Nanobody variants against a PH domain-containing protein from Nostocales

Target, a PH domain-containing protein from Nostocales: MVNEQHHFTSPEQQETEVWIDLMRERLKYLPNKLLAAEIEHYLKTIEENLHNQSLIDNCLYNIQILRLKSQQQPWIKLN

Starting nanobody, numbered sequentially rather than by an antibody scheme: EVQLVESGGGVVQPGGSLRLSCAASGFTSHYNYMYWYRQAAGIERELIASIYSNGLMLYVDSVKGRFTISRDNSENTMYLQMNSLRAEDTGLYYCAKPKKVLGLMLGDPDDKYYWGQGTLVTVSS

Folding the sequences together gives this model.
């Protein structure tokens, strides 16, 4: 956390925080708890690094990979 | 106003190649995620390739090794190089861009994206 900067949160960062919260609500109902924990790891990494777009992109990419691997499981269809 | 215009579709024989383009304009965000979707008759649009702001590229299994997504140096035009085309690749190809961060994930509702009008690819012998 950078607590002495003038630019802690942008509109895009605020939207990202909302998206993280929505994803967490969906994870509560995911039967595969190992998958839920993997996704939560990336969500936490994003939340702690809102200023680092490249790291956010890497996390989003990995979440998408996890979702694609689980397409044969209807309960993982997020949104 | 965000605008997306696809081009490069056409009729090609199996095993052939096509290169699609998506010209994008009107963005105000530094986020530059762009997607290719396709829609065959009787099925929902499916994601086939993505390019992320940092240049990471994602492909679905059905196109890996045959399709290549890229962007020009200005990052305003996205391309899809389609090689080794099959009859199953026939469909309407769309480029898409998320309206907000909330539209970044596979399976988000259509209303979270900007869409082009599509370009038709027909693979027939």
């Amino acid at each position: 956390m950078v607590n002495e900067q003038h630019h802690f949160t942008s509109p895009e960062q605020q939207e990202t925080e909302v998206w993280i919260d929505l994803m967490r609500e969906r994870l509560k109902y995911l039967p595969n708890k190992l998958l839920a924990a993997e996704i939560e790891h990336y969500l936490k990494t994003i939340e702690e690094n809102l200023h680092n777009q490249s790291l956010i992109d890497n996390c989003l990419y990995n979440i998408q990979i996890l979702r694609l691997k689980s397409q044969q499981q209807p309960w993982i269809k997020l949104n | 106003e965000v605008q997306l215009v696809e081009s490069g579709g056409g009729v090609v024989q199996p095993g052939g190649s096509l290169r699609l383009s998506c010209a994008a304009s009107g963005f105000t965000s530094h986020y530059n995620y762009m997607y290719w979707y396709r829609q065959a008759a009787g099925i929902e649009r499916e994601l086939i390739a993505s390019i992320y702001s940092n240049g990471l590229m994602l492909y679905v299994d059905s196109v890996k090794g045959r399709f290549t997504i890229s962007r020009d140096n200005s990052e305003n035009t996205m391309y899809l190089q389609m090689n080794s085309l099959r009859a199953e690749d026939t469909g309407l190809y769309y480029c898409a861009k998320p309206k907000k961060v909330l539209g970044l994930m596979l399976g988000d509702p259509d209303d979270k994206y900007y869409w082009g009008q599509g370009t038709l690819v027909t693979v027939s012998s």

All structures and effects on binding described here were predicted by computer, not measured.

1. N54D, in the binder's CDR2, weakened predicted binding. The asparagine had hydrogen-bonded to target S54 and N58 while lying against target D57, but the aspartate variant could not be placed reliably. A negative charge so close to that acidic residue was probably repelled. The starting sequence remained the working design.

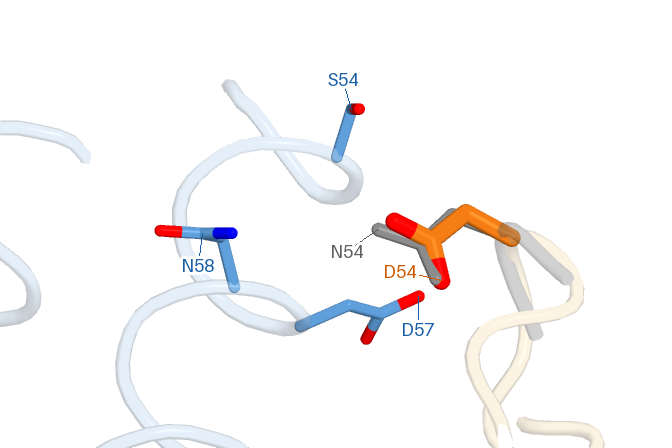
N54D, with the old side chain in gray, the new one in orange, and target S54, D57 and N58 in blue. Only one of the repeated predictions is pictured each time, with dashes for its possible hydrogen bonds; the text counts only contacts that most of the models share.

2. V101R, in CDR3, increased predicted affinity and was carried forward. Valine had rested against target E15, and arginine formed a backbone hydrogen bond to the same residue. A positive side chain may have suited this acidic neighbourhood, although no salt bridge appeared.

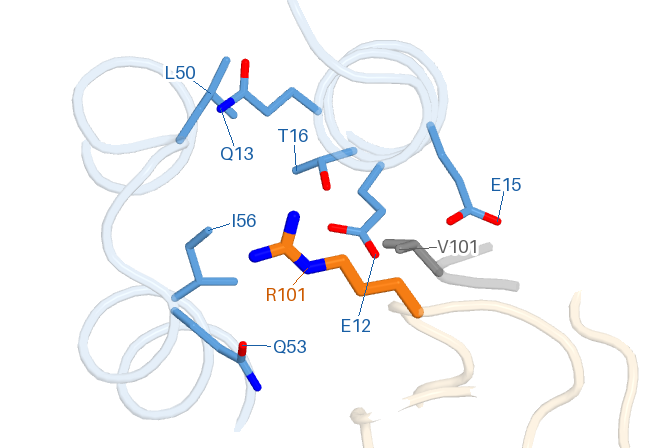
V101R among target E12, E15, T16, L50 and Q53.

3. With S53K+R101N, predicted binding was far weaker, and both changes were dropped. Binder S53 had only grazed target Q53 and D57, while binder R101 had bonded to target E15. The candidate had no dependable pose, so its contacts could not show whether the bulky lysine, the replacement of arginine or both were responsible.

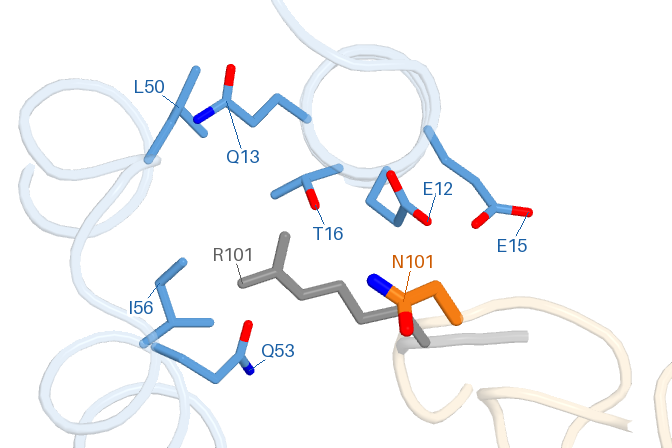
R101N with target E12, E15, T16 and Q53.

4. L106Y, in CDR3, left predicted affinity about the same and was not kept. Tyrosine preserved the backbone hydrogen bond to target R67 but leaned on target L78 instead of R67, and binder L104 lost touch with target L60. The position seemed able to accommodate a large ring without profiting from it.

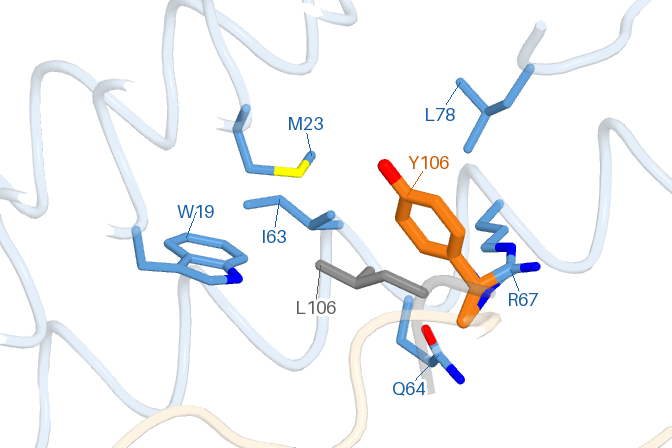
L106Y with target W19, M23, R67 and L78.

5. S53L+R101G made no appreciable difference to predicted binding, so the working design stood. Leucine settled against target Q53 and made a backbone hydrogen bond to target D57, while glycine gave up the bond to target E15. Elsewhere the binder gained contacts with target E12, T16 and W19 and lost others with L60 and R67. Gains and losses may have cancelled.

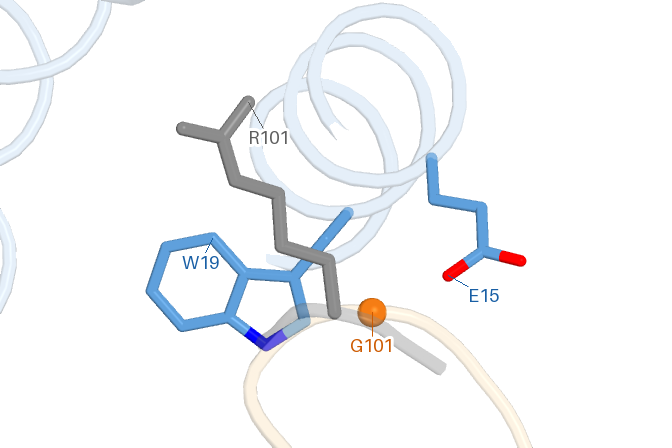
R101G near target E15 and W19, with the old binder overlaid on the new pose.

6. Predicted affinity was essentially unchanged by L104I, and leucine was retained. Both isomers lay against target L60, as might be expected of side chains so alike in size and hydrophobicity. Binder R101 picked up contacts with target Q53 and I56, while binder L106 lost its bond to target R67.

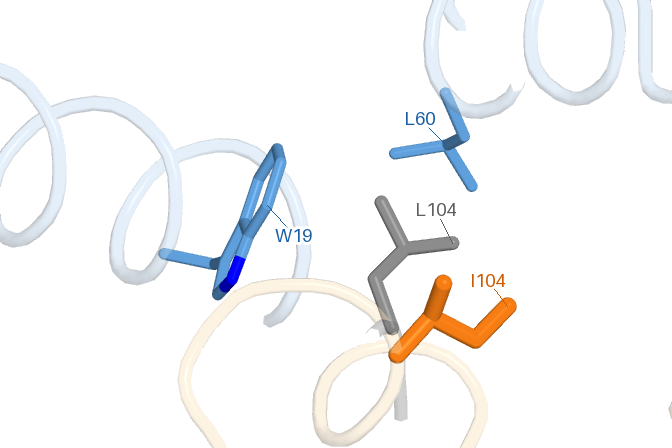
L104I beside target W19 and L60.

7. K100N+K112I, both in CDR3, strengthened predicted binding and became part of the working design. K100 had only brushed target E15, whereas N100 lay against target W19. Neither residue at binder position 112 held a steady contact. The pose shifted: binder H30 gained hydrogen bonds to target E12, and binder L106 left target R67. Removing the lysines may have helped the loop settle by the tryptophan, but neither change could be credited alone.

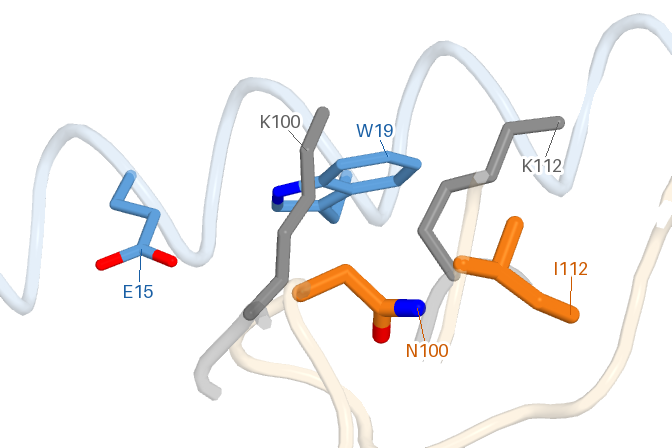
K100N+K112I with target E15 and W19, the old binder overlaid on the new pose.

8. L56P+L104W sharply decreased predicted affinity and was discarded. Binder L56 had rested on target N58 and Y61, and binder L104, in the shifted pose, on target M23 and I63. No reliable complex emerged for the candidate. Proline may have distorted CDR2, or tryptophan may have been too large for a position that had earlier tolerated isoleucine.

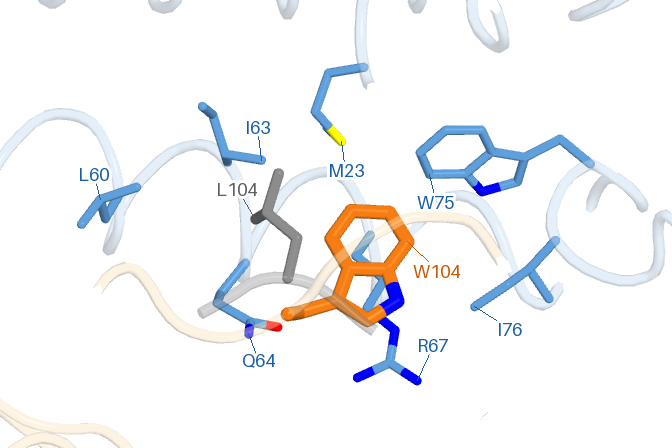
L104W among target M23, L60, I63 and Q64.

9. Predicted binding was weaker with Y33F+L106S, and neither change was kept. In CDR1, phenylalanine still lay against target D57 and L60 but lacked the hydroxyl for hydrogen bonds to target Q53 and D57. Binder L106 had touched target M23 and R26; serine still bonded to R26 but no longer reached M23. Either loss could have mattered, despite new contacts from binder R101 and L102.

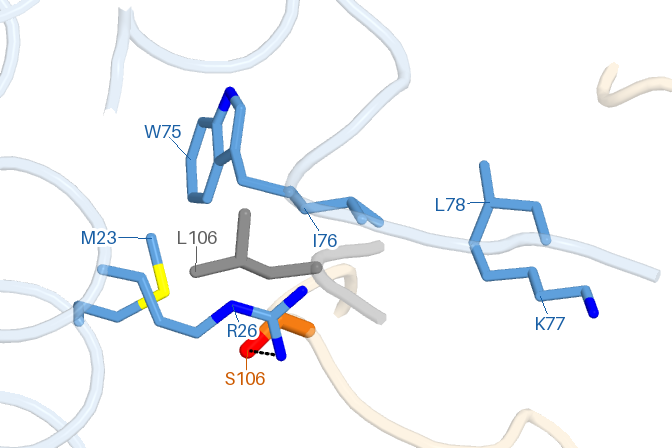
L106S with target M23, R26, W75 and L78.

10. H30S+N54S increased predicted affinity, and the pair was adopted. Binder S30 kept histidine's hydrogen bonds to target E12 with less bulk. Binder S54 gave up the asparagine's bonds to target S54 and N58, but added a side-chain bond to target D57 alongside the existing backbone bond. A small, neutral hydroxyl plausibly suited that carboxylate, in contrast to the aspartate of candidate 1, though the two serines were not tested separately.

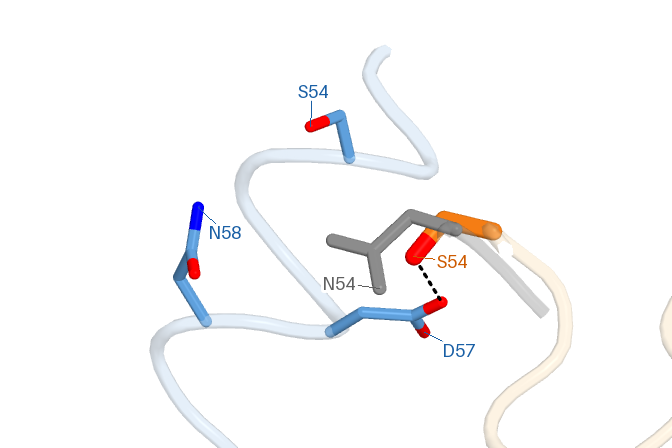
Binder N54S beside target S54, D57 and N58.

11. L58D+L102V made predicted binding much weaker and was set aside. Binder L58 had spanned target Y61, Q64 and I65, of which aspartate reached only Y61. At binder position 102, valine kept target W19 but exchanged I20 for T16. The pose moved, and binder R101 lost its bond to target Q53. A charge on a largely nonpolar patch and a shorter hydrophobic side chain were both plausible costs.

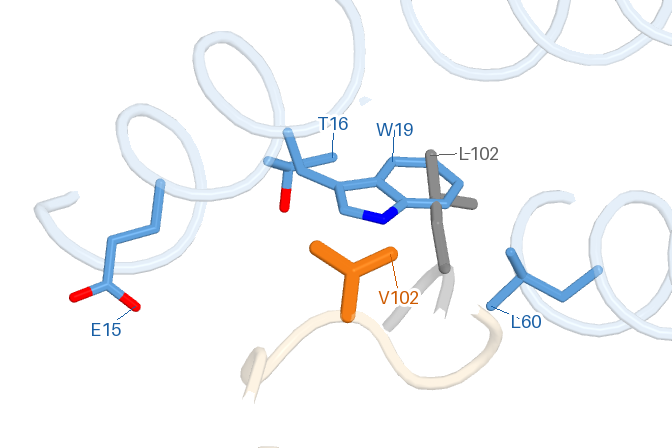
L102V with target T16, W19 and L60, the old binder overlaid on the new pose.

12. After M57V, in CDR2, predicted affinity stayed level, and the working design kept methionine. Both side chains made only glancing contact with target Y61, suggesting that this position contributed little compared with the leucines on either side.

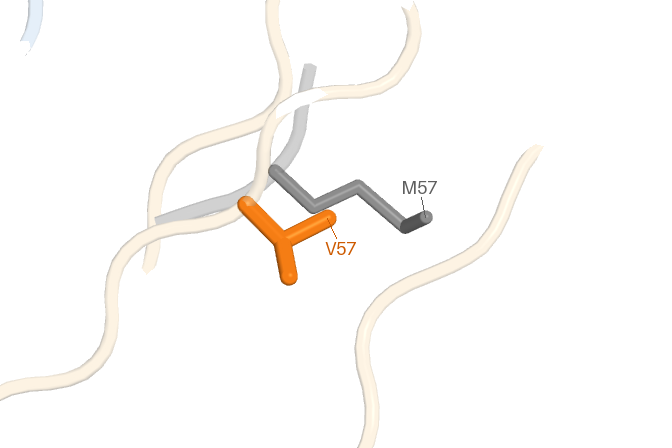
M57V, with no target residue near enough to be drawn.

13. I112L gave about the same predicted binding and was not carried forward. Leucine reached target W19, whereas isoleucine had no lasting partner. Merely touching the tryptophan was apparently not enough to help.

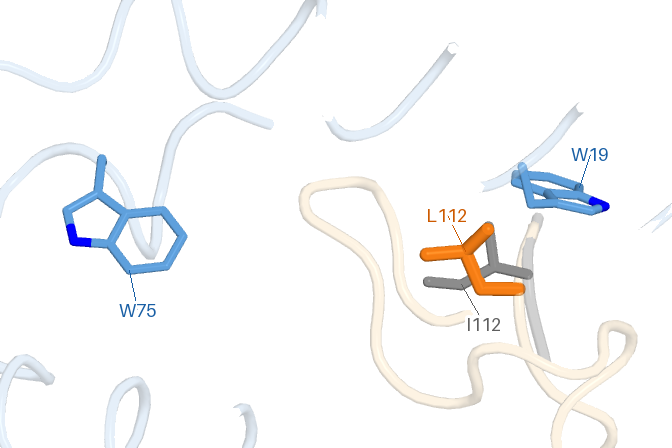
I112L with target W19 and W75.

14. Predicted affinity decreased with S29G+Y31L, so these CDR1 changes were dropped. Binder Y31 had lain against target E12, which binder S29 had skimmed, and neither replacement held a steady contact. Binder S30 also lost its hydrogen bonds to that glutamate. Binder R101 left target Q53 for E12 and a salt bridge with E15, which apparently did not make up for the disengaged loop.

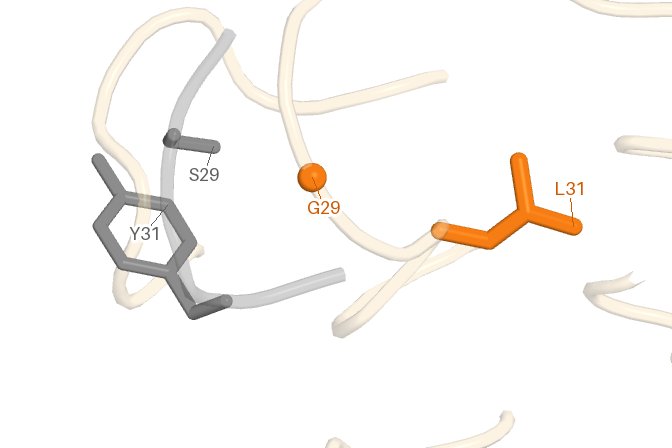
S29G+Y31L, with the old binder overlaid on the new pose and no target residue near enough to be drawn.

15. I112Y strengthened predicted binding and entered the working design. Unlike isoleucine, tyrosine lay against target W19. Binder L104 also moved from target Q64 to W19, and binder L102 reached target L60. Since leucine at 112 had touched the tryptophan without benefit, the broad aromatic ring, or the rearrangement around it, probably made the difference.

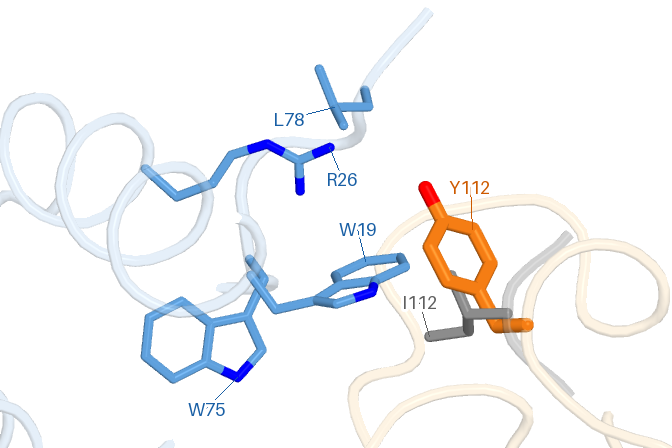
I112Y with target W19, R26, W75 and L78.

16. R101L+G107L caused a large decrease in predicted affinity and was rejected. L101 still touched target T16 but could not reproduce arginine's hydrogen bonds to target Q53 and the backbone of target L50. L107 made little contact, and neighbouring binder L106 came away from target L22 and R26. Because glycine at 101 had been tolerated in candidate 5, albeit in an earlier pose, lost flexibility at 107 may have mattered as well as the lost bonds.

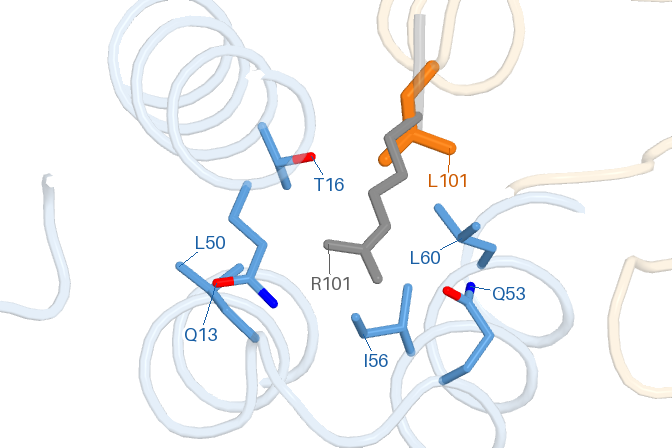
R101L among target T16, L50, Q53 and I56.

17. With S30K, predicted binding was weaker, and serine stayed. It had held target E12 through both backbone and side-chain hydrogen bonds, whereas lysine found no steady partner. Binder L104 also slipped off target W19 and M23. Opposite charges did not guarantee a salt bridge, perhaps because lysine's amine lay too far from the backbone for this close approach.

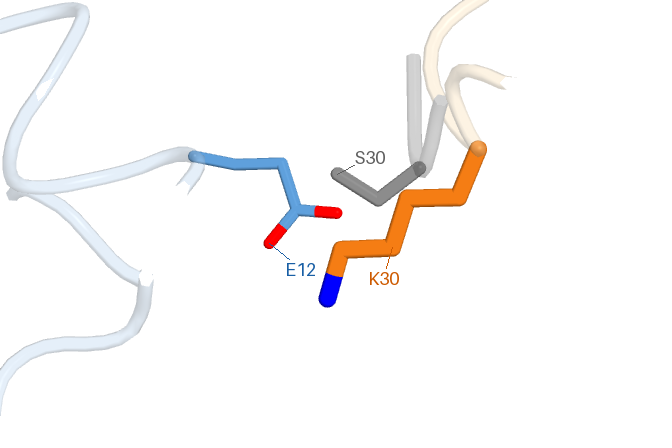
S30K with target E12.

18. L58G+L106D greatly decreased predicted affinity, leaving the working design unchanged. Glycine surrendered nearly all of leucine's contact with target Y61, Q64 and I65. Aspartate stayed against target R26 but lost target L22. The pose shifted, and new hydrogen bonds from binder S50 and Y52 to target Q64 apparently could not offset the lost hydrophobic contact.

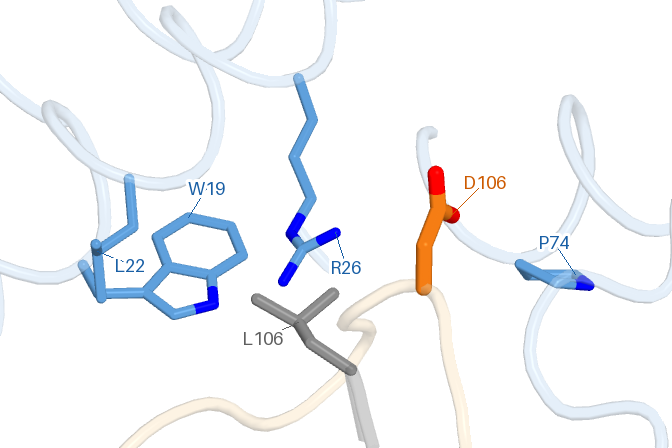
L106D with target W19, L22, R26 and P74.

The best design overall was candidate 15, which carried H30S+N54S+K100N+V101R+K112Y and had far stronger predicted binding than the start.

Its sequence was: EVQLVESGGGVVQPGGSLRLSCAASGFTSSYNYMYWYRQAAGIERELIASIYSSGLMLYVDSVKGRFTISRDNSENTMYLQMNSLRAEDTGLYYCAKPKNRLGLMLGDPDDYYYWGQGTLVTVSS

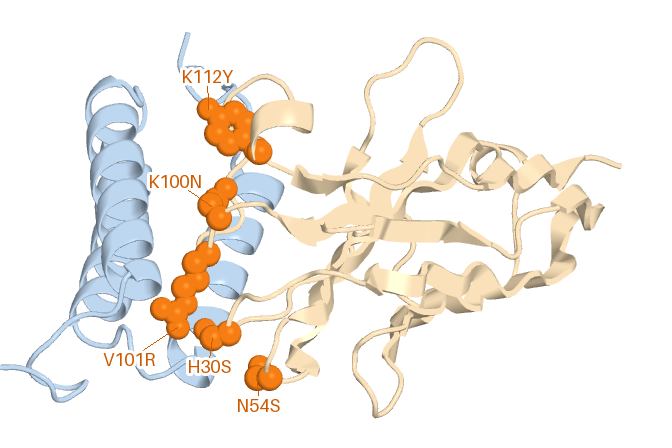
The whole final complex, with the target in pale blue, the binder in pale orange and side chains that differ from the start as orange spheres.

The predictions favored a binder that met the target's acidic residues with neutral hydrogen-bond donors: binder S30 at target E12, supported by the ring of binder Y31, and binder S54 at target D57. Binder Y33 and R101 supplied hydrogen bonds to target Q53. On the nonpolar surfaces, they favored aromatic and leucine side chains. Binder Y112, L102 and L104 gathered with the uncharged N100 around target W19, binder Y52, L56 and L58 covered target Y61, and binder L106 lay against target L22 and R26.

The predictions disfavored aspartate at binder position 54 and lysine at 30. Less certainly, because the changes came in pairs, they argued against small or charged replacements for binder L58 and L106, shortening L102, removing the tyrosines at 31 and 33, proline at 56, lysine at 53, asparagine or leucine at 101, and added bulk at 104 or 107. Conservative hydrophobic swaps at 57 and 104 made little predicted difference.